Designing a minibinder against a Photobacterium FAS1 domain-containing protein

The surface that the binder covers is a patch of helices and adjoining loops on a FAS1 domain-containing protein from Photobacterium. All structures and outcomes here reflect a prediction model's view of the interface, and none is a laboratory measurement.

Target sequence: MNHILRIFNRSLVVFALCFTGQALAEHHEASEVEKNLVQVAASNDDFQTLVMAIKAAELVGTLEGKGPFTVLAPTDDAFAKLPEGTLAELLEPDNKEKLQAVLTYHVLPGAISSEEVAKLKLPETVQGGTVAIETDDEGKVTINGASVITADIPASNGVIHVIDTVLIPE

Starting binder, 82 residues: SNEEERRKDTFKRLEIPLFIFLFGEKDDEESKKKLKRTLKELKKYRKKDPEAFNRLKKVMKKFEEKEGKEIYKEIYKILFLN

Each variant is made from the running best and compared with it. The first running best is the starting binder, which the model cannot place on the target with confidence.

F63S replaces a phenylalanine in the binder's third helix, which has no dependable contacts so far. The variant is less likely to bind, by the model. It too lacks a reliable pose, so contacts cannot explain the drop.

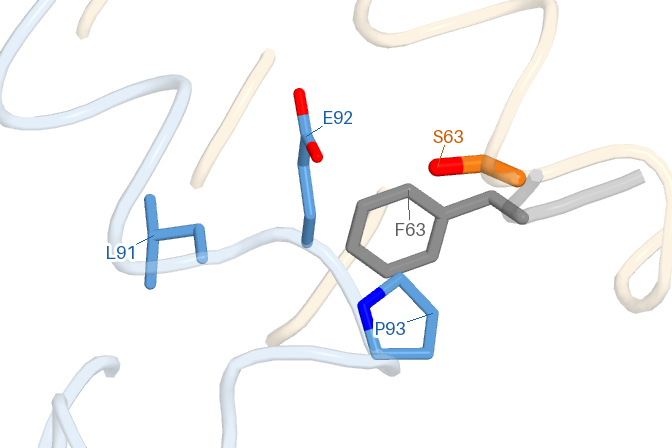
F63S near target Leu91, Glu92 and Pro93, with the old side chain gray, the new one orange and the target's residues blue. Each close-up shows one of several predicted models, with close polar atoms joined by dashes; the text goes by what most predictions agree on, which may be fewer bonds.

I16R/F63M changes the first and third helices, again at residues with no established partners. The model rates this variant less likely to bind. Its placement stays uncertain, leaving the cause unclear.

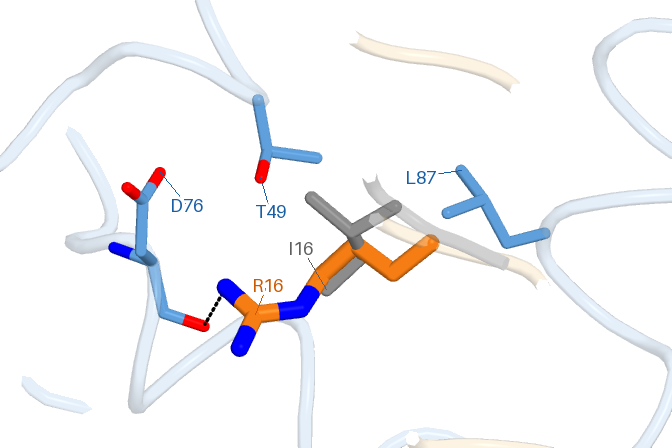
I16R with target Thr49, Asp76 and Leu87.

F53Y/F63M/Y72I replaces aromatic residues in the third and fourth helices, none with a known contact. By the model, the variant is more likely to bind, and it becomes the running best. A pose now emerges, with Met63 against target Leu91 and Pro93, while Tyr53 and Ile72 make no lasting contact. Flexible, nonpolar methionine suits that patch, but F63M did not produce a pose alongside I16R, so the other replacements may help by adjusting the binder's fold.

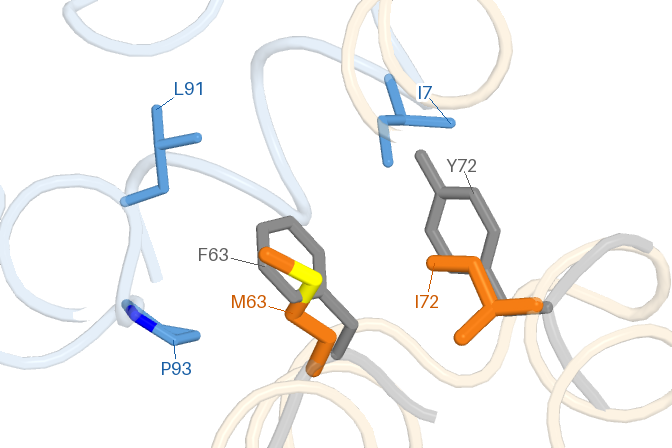
F63M and Y72I with target Ile7, Leu91 and Pro93.

In K12M/L22N/K66Y, the outgoing Lys12 hydrogen-bonds to the backbone of target Ala80 and Leu82 and rests on Glu84. Lys66 lies against target Pro93 and forms a salt bridge with Asp94, while Leu22 has no steady partner. The variant is far less likely to bind, by the model, and has no reliable pose. Losing the lysines' charged amino groups is a plausible cause.

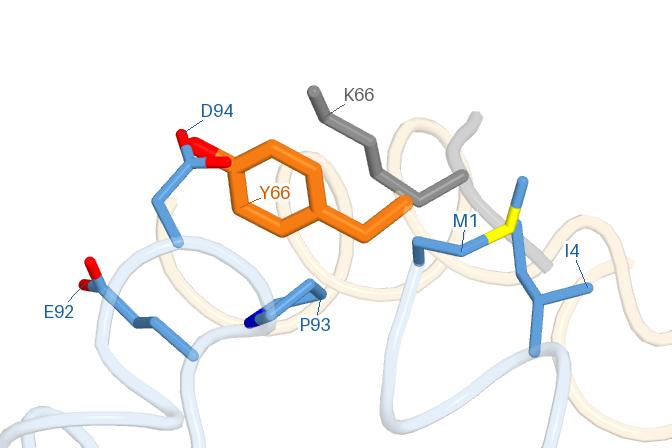
K66Y with target Glu92, Pro93 and Asp94.

D9W/R13Y/E67S replaces Asp9, which grazes target Ala80, and Arg13, which rests on Ala80 and pairs with Asp77. Glu67 has no regular contact. Binding is far less likely, by the model, and the placement becomes uncertain. The lost salt bridge or crowding by the new rings could be responsible.

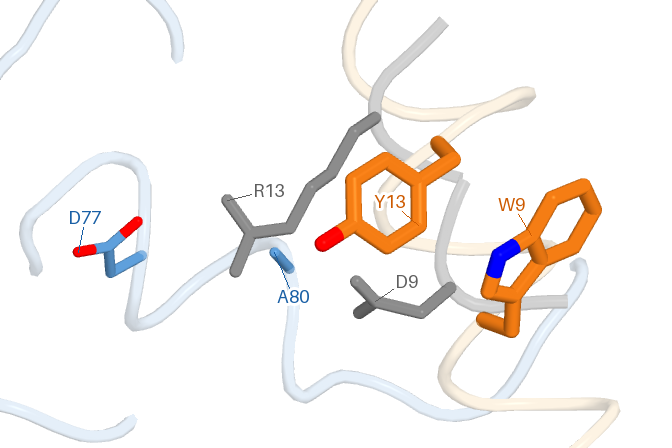
R13Y and D9W with target Asp77 and Ala80.

K12L/F19I/F23Q changes Lys12, with its hydrogen bonds to the target backbone, and two phenylalanines. Phe19 sits on target Met52, Ala88 and Leu91, and Phe23 on Met52, Ala56 and Leu91. The model finds the variant much less likely to bind and settles on no pose. Removing a hydrogen-bond donor while stripping the rings from a hydrophobic patch probably costs too much.

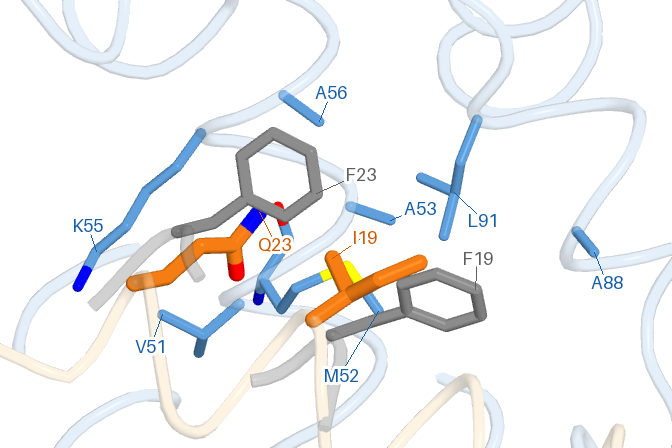
F23Q and F19I with target Met52, Ala56, Ala88 and Leu91.

I16R is next tried alone, replacing an isoleucine that lies against target Thr49 and Ala80. This variant is more likely to bind, by the model, and is the new running best. Arg16 touches target Thr49 and Leu87, and binder Lys62 gains a salt bridge with target Asp94, while Arg13 lets go of Asp77 and Ala80. Arginine's long chain may reach Leu87 while keeping its charge in solvent. The variant differs from the earlier I16R/F63M only by F53Y/Y72I, so that pair matters despite making no steady contact.

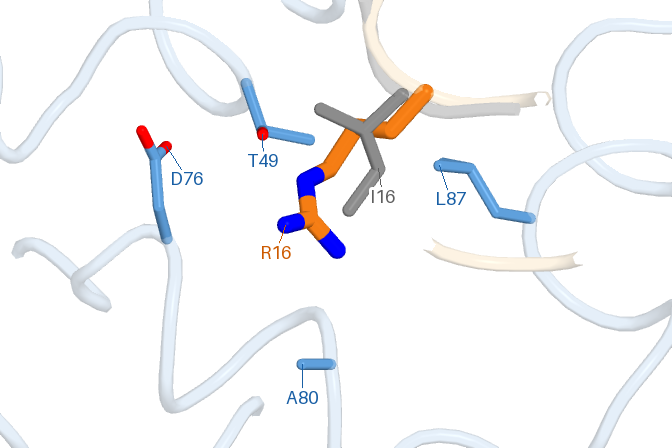
I16R with target Thr49, Asp76, Ala80 and Leu87.

D9I/E15N/K62S replaces Asp9, now without a steady partner, Glu15, which brushes target Ala88, and Lys62, which forms salt bridges with target Glu92 and Asp94. The variant comes out far less likely to bind, by the model, with no dependable pose. K62S is the natural suspect, since serine is too short and uncharged to pair with those acids.

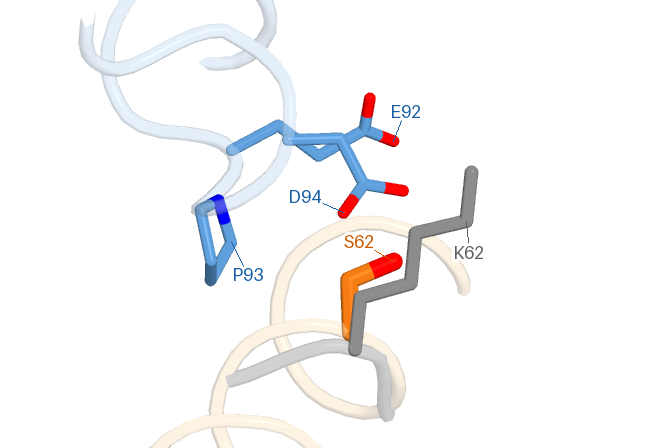
K62S with target Glu92, Pro93 and Asp94.

R55Q/K62R/M63L works along the third helix. Arg55 pairs with target Glu84 and touches Gly85, Lys62 pairs with Glu92 and Asp94, and Met63 covers Leu91 and Pro93. By the model, binding is much less likely, and no clear pose survives. Glutamine gives up a salt bridge, and the other two replacements, though conservative, may fit less well.

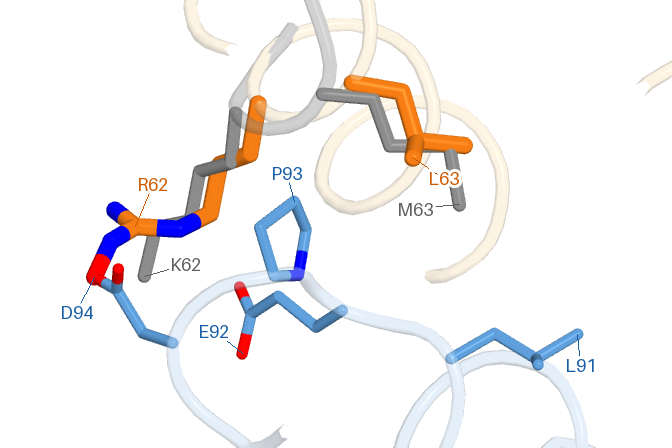
K62R and M63L with target Leu91, Glu92, Pro93 and Asp94.

R16H/F19I/D49H replaces Arg16, on target Thr49 and Leu87, and Phe19, on the patch around Met52. It also removes the binder's loop residue Asp49, which sits near the like-charged target Glu84. The model judges the variant far less likely to bind and cannot place it reliably. Any relief of repulsion seems outweighed by poorer packing at positions 16 and 19.

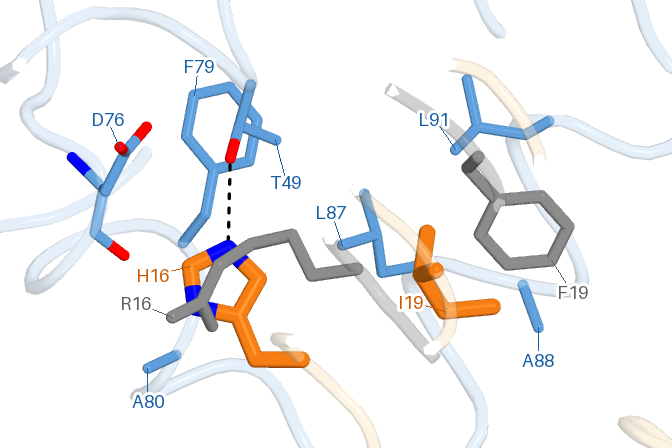
R16H and F19I with target Thr49, Leu87, Ala88 and Leu91.

E15L/R16N changes Glu15, in light contact with target Ala88, and Arg16, against Thr49 and Leu87. This pair is far less likely to bind, by the model, and its pose is uncertain. Short, polar asparagine may be unable to reproduce arginine's packing, although E15L could also contribute.

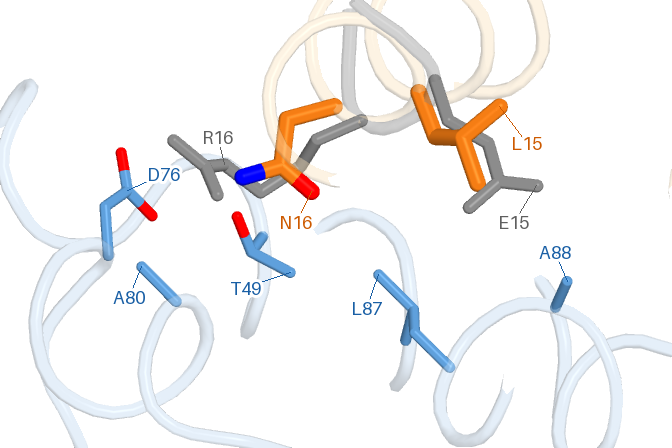
R16N and E15L with target Thr49, Leu87 and Ala88.

E5K/Y45F replaces residues in the first and second helices that have no steady contact with the target. The model considers the variant more likely to bind, and both replacements are carried forward. Neither new residue engages the target, and binder Arg55 loses its packing against target Glu84 while keeping the salt bridge. The contacts do not explain the gain.

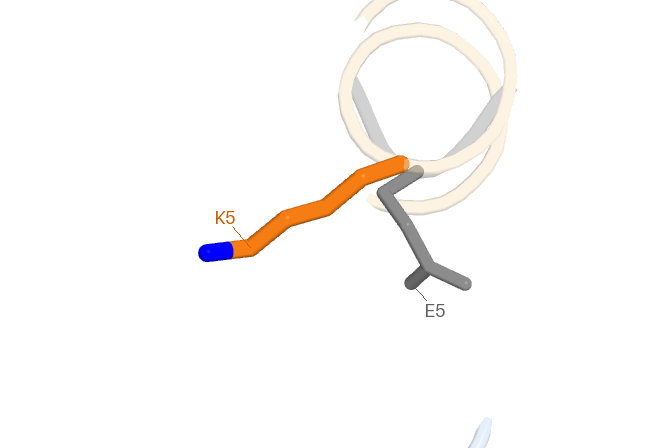
E5K, with no target residue close enough to be drawn.

K12E/I20L replaces Lys12, the donor to the backbone of target Ala80 and Leu82, and Ile20, which nestles against Gln48, Thr49 and Met52. The variant is much less likely to bind, by the model, and loses its defined pose. Glutamate cannot donate those hydrogen bonds and should repel target Glu84. As with methionine and leucine here, the missing amino group is a likely cause, though position 12 is never changed alone.

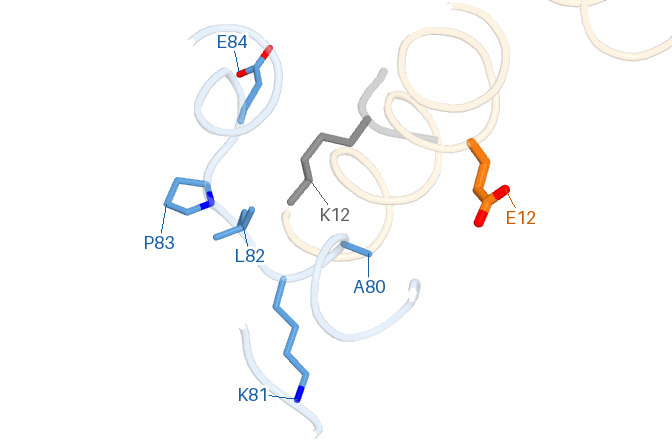
K12E with target Ala80, Leu82 and Glu84.

R16L/F19L puts leucines in place of Arg16, on target Thr49 and Leu87, and Phe19, on Met52, Ala88 and Leu91. Binding becomes far less likely, by the model. The binder adopts a different pose, with Leu16 on target Thr49 and Asp76 and Leu19 on Met52, Leu87, Ala88 and Leu91. The smaller side chains apparently cannot hold the earlier arrangement, so hydrophobicity alone seems insufficient.

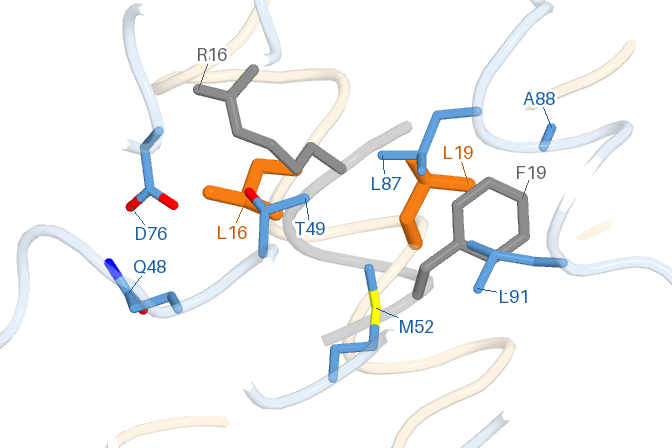
F19L and R16L with target Thr49, Met52, Asp76, Leu87, Ala88 and Leu91.

V59I/M63H changes Val59, against target Ala88 and Glu92, and Met63, against Leu91 and Pro93. The model rates the variant far less likely to bind. Ile59 keeps the same partners, and His63 touches target Pro93 and hydrogen-bonds to the Leu91 backbone, but binder Arg16 and Ile20 both leave target Thr49. The new bond may not repay the lost nonpolar packing on Leu91, or the larger isoleucine may tilt the binder.

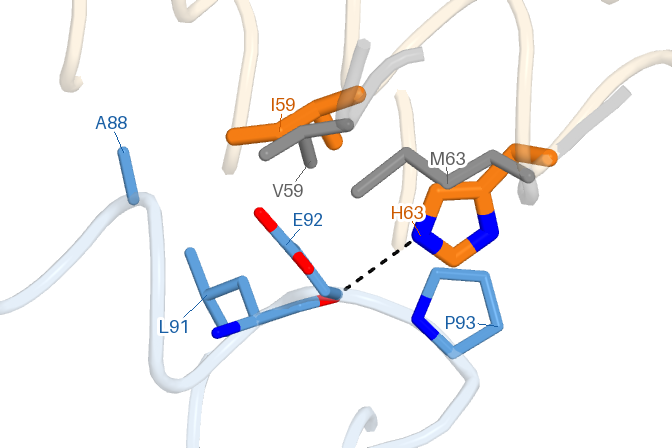
V59I and M63H with target Ala88, Leu91, Glu92 and Pro93.

F11R/R55Y/K62V replaces Phe11, which only skims target Glu84, and Arg55, which pairs with Glu84 and touches Gly85. The outgoing Lys62 rests on target Glu92 and Pro93 and pairs with Glu92 and Asp94. By the model, the variant is much less likely to bind, and no trustworthy pose remains. The third helix probably needs the salt bridges that tyrosine and valine cannot make.

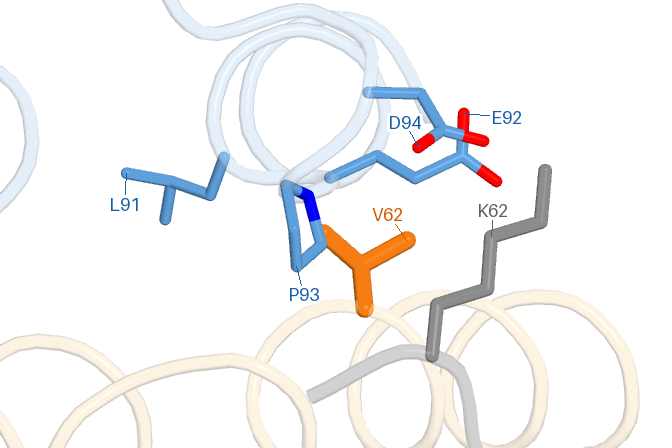
K62V with target Glu92, Pro93 and Asp94.

D9E/P17E changes two first-helix residues, neither in steady contact with the target. The variant is far more likely to bind, by the model, and becomes the running best. Glu9 just reaches target Ala80, and Glu17 has no lasting partner. Binder Arg16 trades target Thr49 for Ala80, Arg55 packs against Glu84 again, and Lys62 stops packing against Glu92 but keeps that salt bridge. Proline disrupts helices and glutamate favors them more than aspartate does, so a steadier first helix is a plausible reason, though neither replacement is tested alone.

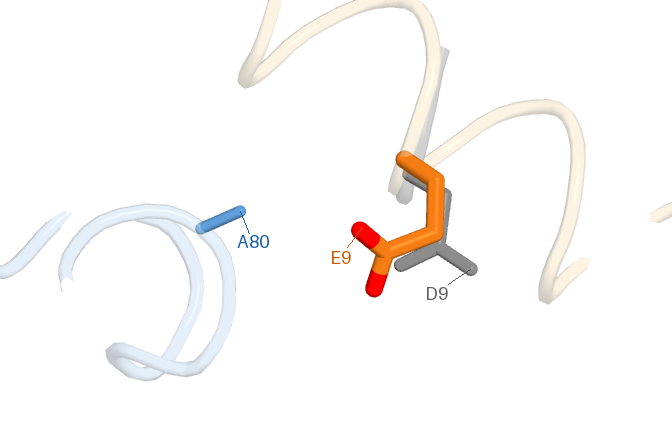
D9E with target Ala80.

The best design overall carries E5K/D9E/I16R/P17E/Y45F/F53Y/F63M/Y72I. It has a confidently predicted interface and, by the model, is far more likely to bind than the start.

Final binder: SNEEKRRKETFKRLERELFIFLFGEKDDEESKKKLKRTLKELKKFRKKDPEAYNRLKKVMKKMEEKEGKEIIKEIYKILFLN

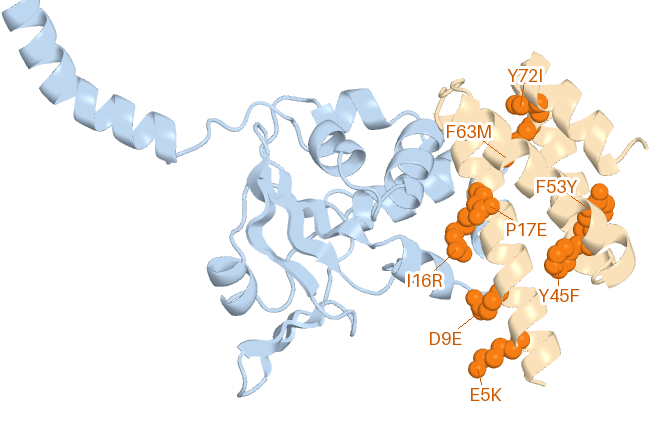
The whole final complex, with the target pale blue, the binder pale orange and side chains that differ from the start as orange spheres.

The predictions favor a hydrophobic center carried by the binder's first and third helices. Aromatic Phe19 and Phe23 cover target Met52 and Leu91, Ile20 meets Gln48, Thr49 and Met52, compact Val59 sits on Ala88, and flexible Met63 lies over Leu91 and Pro93.

Around that center, they favor long, positively charged side chains. Binder Lys12 hydrogen-bonds to the backbone of target Ala80 and Leu82, Arg16 lies along Ala80 and Leu87, Arg55 pairs with Glu84, and Lys62 pairs with Glu92. Lys8 and Lys66 add packing against target Glu84 and Pro93.

They disfavor shrinking the phenylalanines, shortening Arg16, or removing the positive charge at binder positions 12, 55 and 62, although this evidence comes from combined replacements. Positions with little or no target contact also matter, and the predictions appear to favor helix-forming residues there, with no proline in the middle of the first helix.